# Fitting a helical minibinder to a regulator of ribonuclease activity B domain

This site asks a small binder to handle several kinds of chemistry at once. Its strands display a phenylalanine among acidic side chains, while a neighbouring loop presents two prolines and a lysine. Covering nonpolar surface is generally favourable, but taking water away from a charged group is costly unless it finds another partner. The target is a regulator of ribonuclease activity B domain-containing protein, and the binder is a helical minibinder of 67 residues.

Target sequence: MRKASLPMFNKFIIGCVLAATTLLANAQSPALAQDAQVIESLRKNGSDFTKHHRVDYFFVMPSEASAKAIAAELAAAGFAVQQIGVPPKQKTWEVHVQRLQLVQVDDMQATTIAFTTLAKKYGGDYDGWGAPAAK

Starting binder: SLEDEFKFDTPEEKEALAAVKHIGRRAKATGDINSRGLDKLVKELREEGFSEEMINKYVAIYKEVAQ

Computed backbone of the complex, before any changes:
Amino acid sequence: MRKASLPMFNKFIIGCVLAATTLLANAQSPALAQDAQVIESLRKNGSDFTKHHRVDYFFVMPSEASAKAIAAELAAAGFAVQQIGVPPKQKTWEVHVQRLQLVQVDDMQATTIAFTTLAKKYGGDYDGWGAPAAK
Amino acid sequence: SLEDEFKFDTPEEKEALAAVKHIGRRAKATGDINSRGLDKLVKELREEGFSEEMINKYVAIYKEVAQ
Repeated sequence: MRKASLPMFNKFIIGCVLAATTLLANAQSPALAQDAQVIESLRKNGSDFTKHHRVDYFFVMPSEASAKAIAAELAAAGFAVQQIGVPPKQKTWEVHVQRLQLVQVDDMQATTIAFTTLAKKYGGDYDGWGAPAAK
Repeated sequence: SLEDEFKFDTPEEKEALAAVKHIGRRAKATGDINSRGLDKLVKELREEGFSEEMINKYVAIYKEVAQ
């Protein structure tokens, strides 16, 4: 089955393969698009991107041990651990770290890739970032 | 604010309020406005017996916090 499109049996099978390939390729694309959306929100709120921002990073971890392990690695890399805990009515562990830094789309997208991998190393998920506008 | 207007009195209501505010603050901070955390919380509150009227109040708080 090759390049046939979606509505016929052959086209449906090829479409499902292409959709699955696109979903795998897009697993990082939605997260990278979200990085750009956060930066656009900062721009709309008047952020000065020549200044350092107080950037917050969030991880969702399956256990206290995994949360402490990723927090220790992030602390060794220069991130300030703000909180490790189970949020209200949740059963997973949130790790909140912070760093004062410049915000550029390429750097934040590279960070998303790296932090997704780091979280998976400990069985968890990277849950994104945010920052107050810098004025 | 809506929190002041709605008044949440029982321990269960206050815990649900804390949960809604947490997911709202995270949604604001990360730009994830898809509300998957909200949908899960609303389902749990229904299973715990919260009325739809109360759930609507929590949803309004979420939206206020996530802006």

All structures and binding outcomes here are computed predictions, and none has been measured.

In the starting model, binder helix 2 runs across the site. Its E15, A18, A19 and H22 meet the target's P87–K89 loop, while its R26, A29 and T30 lie over the target's F58 and D127–G130. Helix 3 adds L41, L45 and E48 around target K89. Each mutant is made from, and compared with, the best design so far, which I call the baseline.

## The end of helix 2 and the following loop

The first mutant is T30L, at a helix 2 threonine that rests against target F58, G128 and W129. Predicted binding is greatly reduced, and the binder no longer has a reliable placement. Leucine is larger and lacks the hydroxyl, so it may not fit this close to the target's backbone.

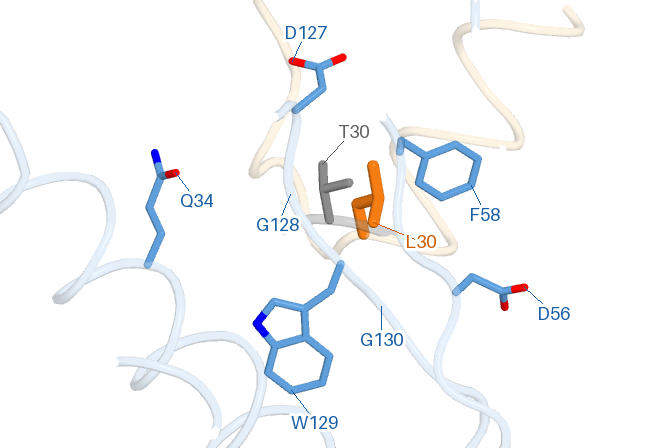
T30L beside target Q34, D56, F58, D127, G128, W129 and G130, with the old side chain in gray, the new one in orange and target residues in blue. These views use one predicted model apiece and draw its polar contacts as dashes; the description keeps to bonds found in a majority of the models.

I33T changes a residue in the binder's following loop that has no persistent contact with the target. Predicted binding is improved, and this mutant becomes the baseline. Threonine makes no persistent contact either, so the interface does not explain the gain. A smaller, more polar residue may simply suit the loop.

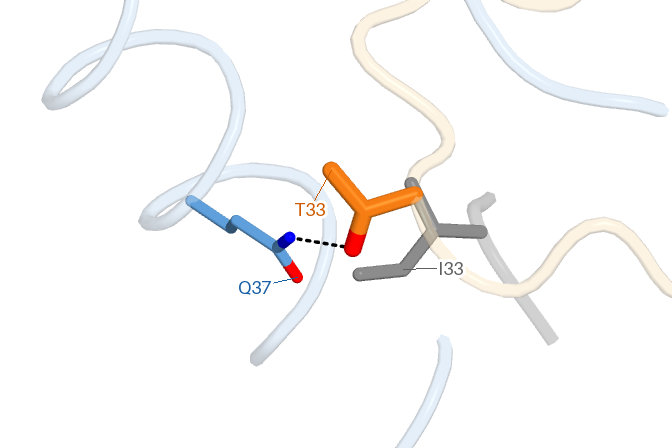
I33T, shown with target Q37.

## Around target K89 and the acidic strands

E15Y replaces a helix 2 glutamate that lies against target K89. The modelled interaction gets much weaker, and the docking becomes uncertain. A flexible acid is a natural neighbour for lysine, and a bulky neutral ring is probably a poor substitute here.

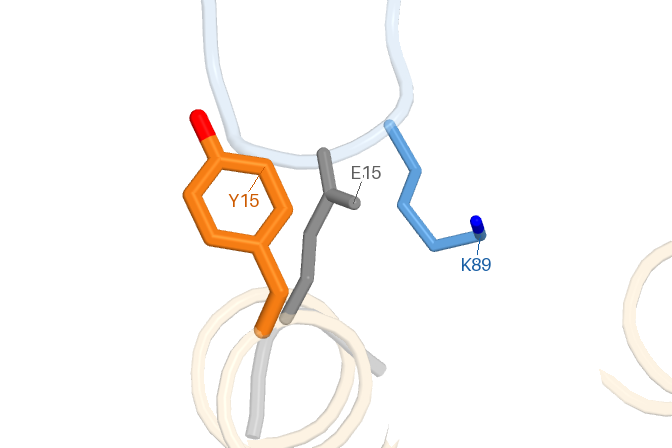
E15Y near target K89, with the mutant laid onto the earlier design's pose.

The next mutant combines R26K and L45W. Binder R26 lies against target F58 and forms salt bridges with target E94 and D127, while binder L45 only grazes target K89. Predicted affinity is far lower, with no dependable bound arrangement. Lysine keeps the charge but loses arginine's flat guanidinium, and tryptophan adds considerable bulk. Either edit, or both, could be responsible.

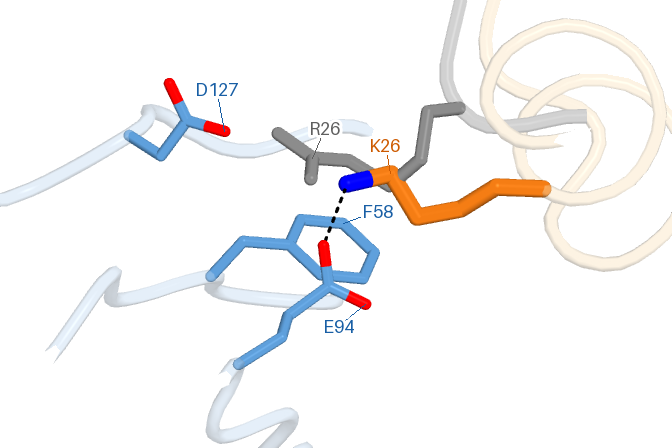
R26K, shown with target F58, E94 and D127.

L41Y alters a helix 3 leucine that sits against target K89. Predicted binding is reduced. The binder shifts, and the tyrosine only brushes the lysine. Leucine probably fits along the hydrocarbon stem of K89 better than a rigid ring does.

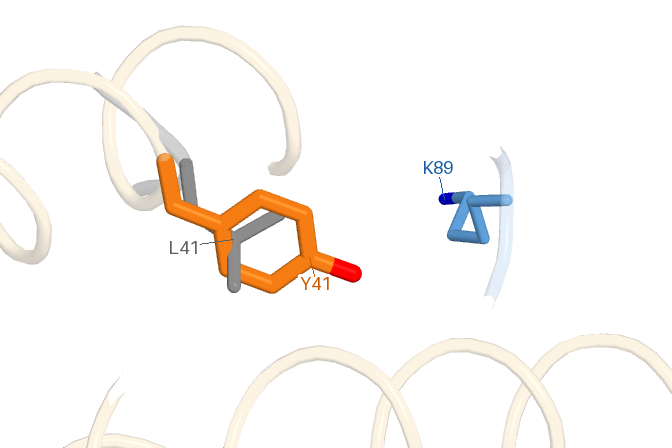
L41Y beside target K89, with the old binder laid onto the new pose.

One helical turn along, L45F replaces the leucine that makes only glancing contact with target K89. The modelled interaction gets weaker. Phenylalanine does settle against K89, but binder L41 loses its own contact there. The ring appears to compete with its neighbour for the same lysine.

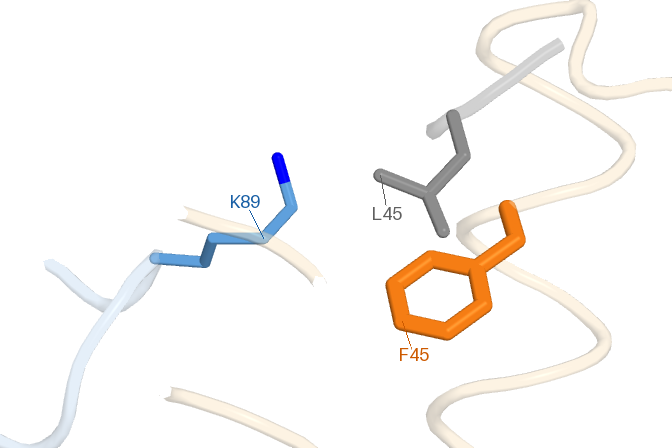
L45F, shown with target K89.

R26W exchanges the binder arginine that spans target F58, E94 and D127 for an indole. Predicted binding is sharply reduced, and the model cannot place the binder with confidence. Tryptophan might seem a good partner for phenylalanine, but its broad, rigid ring probably cannot follow the path of a slender, flexible chain.

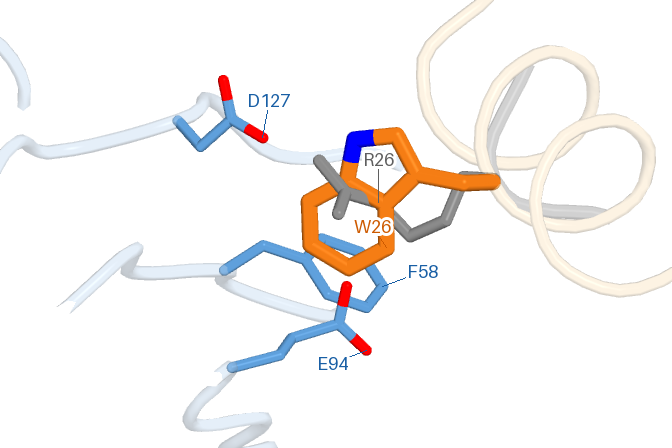
R26W near target F58, E94 and D127, with the mutant laid onto the earlier design's pose.

R26Q puts a neutral amide in place of that same arginine, with its F58 contact and salt bridges. Predicted affinity is lower, though the drop is smaller than with tryptophan. Again there is no trustworthy placement to inspect. Glutamine may fall short because it offers neither a charge for the acids nor much nonpolar surface for the ring.

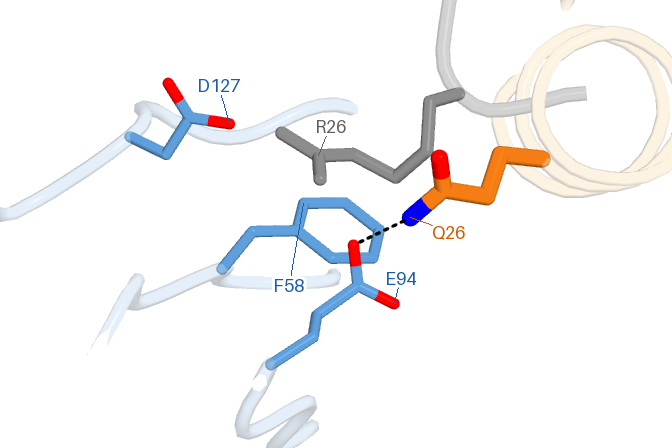
R26Q, shown with target F58, E94 and D127.

## The two ends of helix 2

A29L enlarges a binder alanine that lightly touches target W129, G130 and A131. The modelled interaction gets stronger, and the edit joins I33T in the baseline. Leucine now lies against target D56, and its backbone forms a hydrogen bond to target R54. The longer side chain plausibly helps this design reach more of the strand surface.

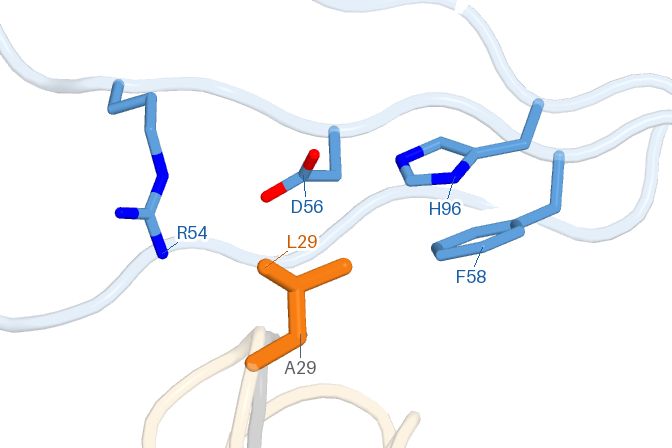
A29L with target R54, D56, F58 and H96, with the old binder laid onto the new pose.

E15Y is now made on this baseline, where the glutamate still rests on target K89. Predicted affinity is again much lower. Tyrosine only skims target K89, Q90 and K91, while binder H22 loses target P88 and binder L29 loses target D56. Losses so far along the helix suggest that the ring disturbs how all of helix 2 sits.

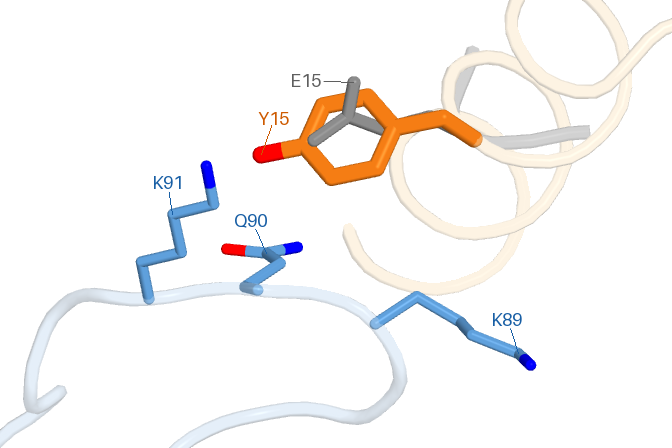
E15Y near target K89, Q90 and K91, with the old binder laid onto the new pose.

## Helix 3 and the loop leading into it

R36Y and L41V are made together in helix 3. Binder R36 is in marginal contact with target Q34, D127 and G128, and binder L41 leans on target K89. Predicted binding is greatly reduced. In a shifted pose, the tyrosine lies against D127 and G128, and binder S35 gains hydrogen bonds to target Q34 and W129. However, valine has no lasting target contact, and binder A19 leaves target P88. The new contacts may come at the expense of the hold on the target's lysine loop, though the two edits cannot be separated.

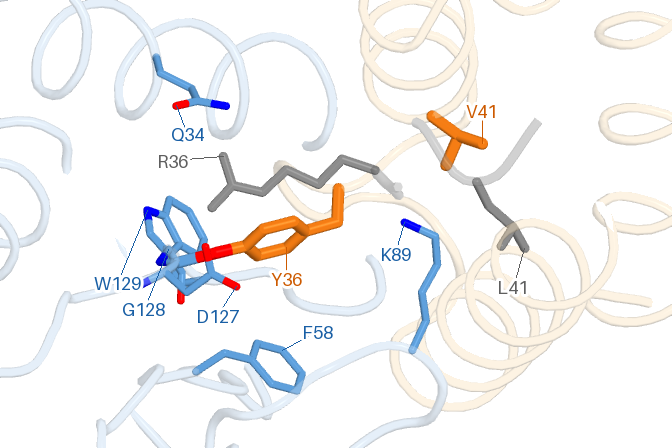
R36Y and L41V, shown with target Q34, F58, K89, D127, G128 and W129.

G31S and G37K give side chains to two binder glycines. G31, in the loop, just brushes target N45 and P132, while G37, in helix 3, has no regular target partner. Predicted affinity is higher, and both edits enter the baseline. Serine forms a hydrogen bond to the backbone of target A131, and lysine makes a salt bridge with target D127. Replacing glycines may also stiffen the binder, but this mutant cannot divide the credit between them.

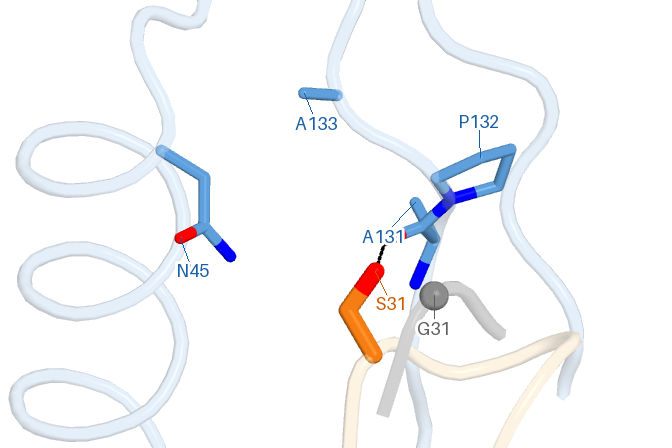
G31S, shown with target N45, A131, P132 and A133.

## Against the target's proline pair

A19L changes a helix 2 alanine that nestles against target P88 and K89. Predicted binding is essentially unchanged, so the baseline keeps alanine. Leucine retains both contacts and adds target Q90, and the binder moves. Binder L29 gains target F58 and G130, but binder H22 leaves P88 and binder R26 loses a hydrogen bond to the backbone of target D127. These and other exchanges appear to cancel.

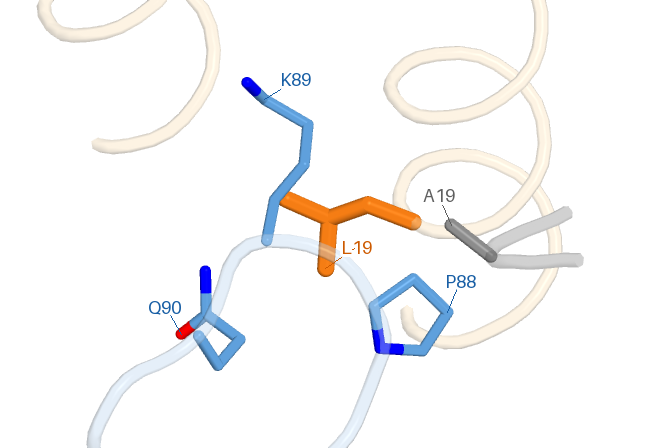
A19L, shown with target P88, K89 and Q90.

H22M replaces a binder histidine that covers target P87 and P88 and forms a hydrogen bond to target E94. Predicted affinity stays about the same, and the edit is not kept. Of those partners, methionine retains only P87. As the pose shifts, binder A18 leaves P88 and binder R26 loses its bonds to target D127, while binder L29 picks up target F58, G130 and A131. The histidine's hydrogen bond seems dispensable when the helix can make up for it elsewhere.

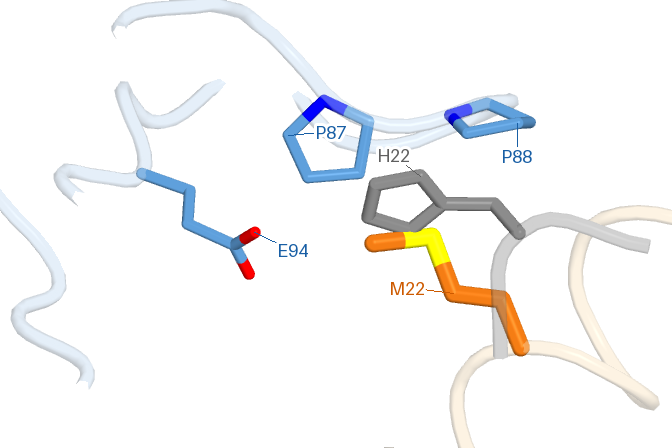
H22M, shown with target P87, P88 and E94.

## Around target D127 and F58

K37I puts a branched hydrocarbon in place of the binder lysine paired with target D127. The modelled interaction gets far weaker. Isoleucine finds no stable partner, binder R26 loses its hydrogen bond to the D127 backbone, and binder L41 comes off target K89. New packing by binder L29 and T30 evidently does not compensate. The salt bridge may help hold helix 3 in position.

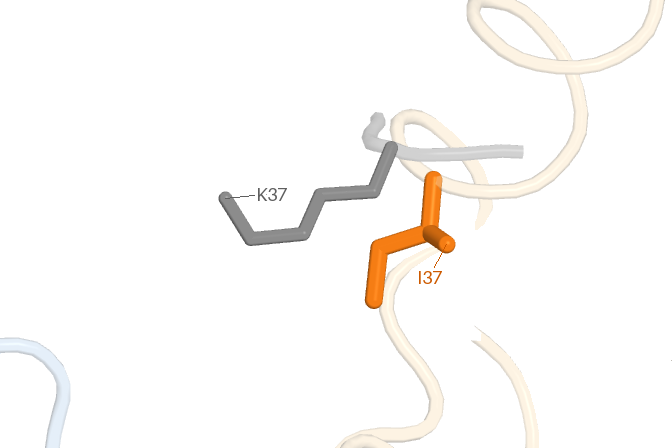
K37I, with the old binder laid onto the new pose and no target residue close enough to be drawn.

K37F swaps the same D127-bound lysine for an aromatic ring. Predicted binding is much reduced. Phenylalanine makes no sustained contact, and binder L41 again loses target K89. Binder R36 now forms a salt bridge with target D127 without rescuing the design, which suggests that it matters where on the helix the charge sits.

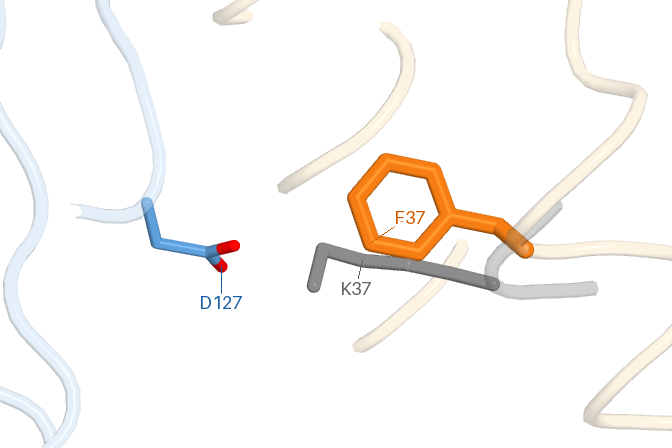
K37F, shown with target D127.

L29A restores the starting residue at a position where, in this baseline, leucine only lightly touches target D56, H96, A131 and P132. Predicted binding is about unchanged, and leucine stays. Alanine contacts target F58, and the backbones of binder T30 and S31 gain hydrogen bonds to target Q34, while binder R26 loses its bond to the target's D127 backbone. Leucine's earlier advantage thus seems to depend on context, fading once binder S31 and K37 are present.

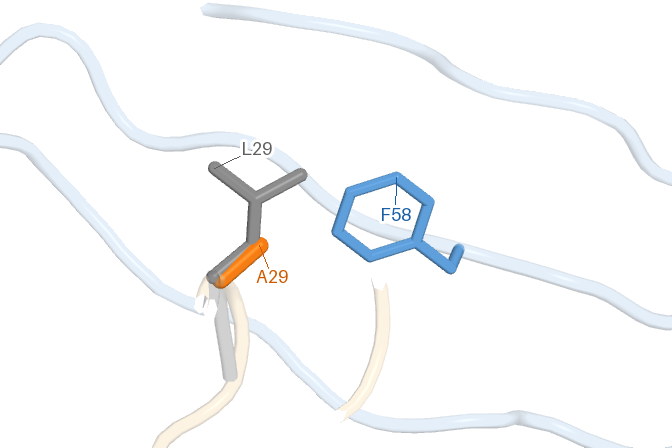
L29A beside target F58, with the old binder laid onto the new pose.

K37N replaces the lysine that bridges to target D127 with a short, neutral, polar residue. Predicted affinity is lower, though by less than with the hydrophobic replacements. Asparagine does not engage the target, and binder R26 loses its hydrogen bond to the D127 backbone. Polarity is probably easier to accommodate here, but it does not replace lysine's reach and charge.

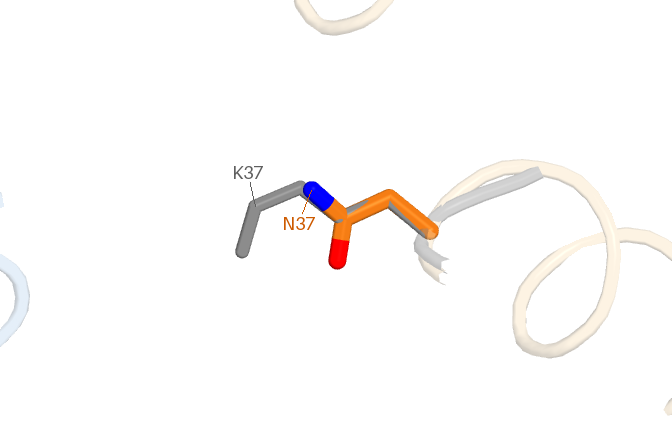
K37N, with the old binder laid onto the new pose and no target residue near enough to show.

R26M changes the binder arginine that lies on target F58, pairs with target E94 and D127, and bonds to the D127 backbone. The modelled interaction is about as strong as before, and the baseline keeps arginine. Methionine retains only the F58 contact. The binder shifts, with its L29 taking over target F58 and G130 from its T30. A long, flexible chain against the ring may therefore matter more here than charge. Binder K37 could also make the charge easier to spare, but the other edits at position 26 were made without it, so the comparison is indirect.

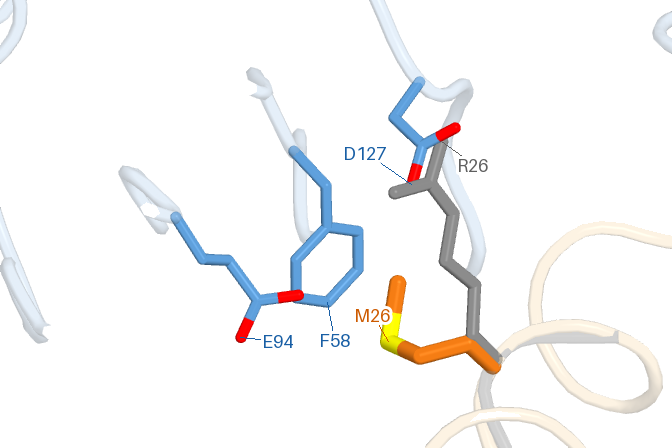
R26M with target F58, E94 and D127, with the old binder laid onto the new pose.

## The whole interface

The best design carries I33T, A29L, G31S and G37K. Its predicted binding is greatly improved over the start, and its interface is modelled with confidence.

Final binder: SLEDEFKFDTPEEKEALAAVKHIGRRAKLTSDTNSRKLDKLVKELREEGFSEEMINKYVAIYKEVAQ

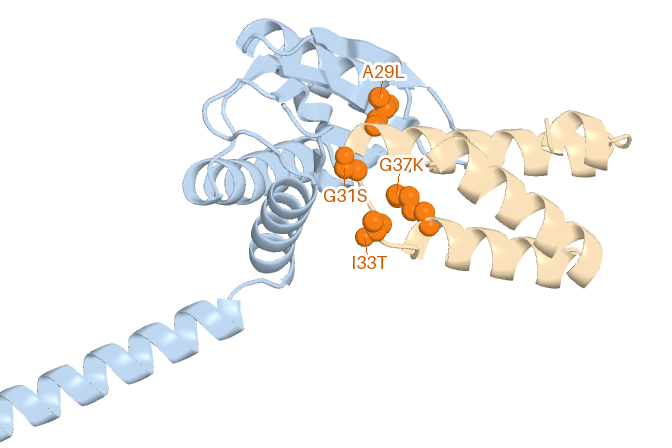
The whole final complex, with the target in pale blue, the binder in pale orange and the side chains that differ from the start as orange spheres.

At the target's P87–K89 loop, the predictions favor surrounding the lysine with acids and aliphatic packing. Binder E15, A19 and L41 lie against K89, and binder E44 and E48 form salt bridges with it. Binder A18, A19 and H22 cover the prolines, where leucine at 19 or methionine at 22 is tolerated without gain.

Over the strands, they favor a long, positive side chain at binder position 37 to reach target D127. Target F58 is best met by a small residue such as threonine at binder position 30 and a long, flexible one at 26, either arginine or, at least in the final background, methionine. In the binder's loop, they favor threonine at 33 and accept serine at 31, whose separate contribution is untested. Position 29 takes either leucine or alanine in the final design.

The predictions argue against aromatic rings at binder positions 15, 26, 37, 41 and 45, leucine at 30, and neutral replacements for K37. Extra bulk often wins a local contact while costing others, so the favored design is one that keeps both helices seated on the target's loop and strands together.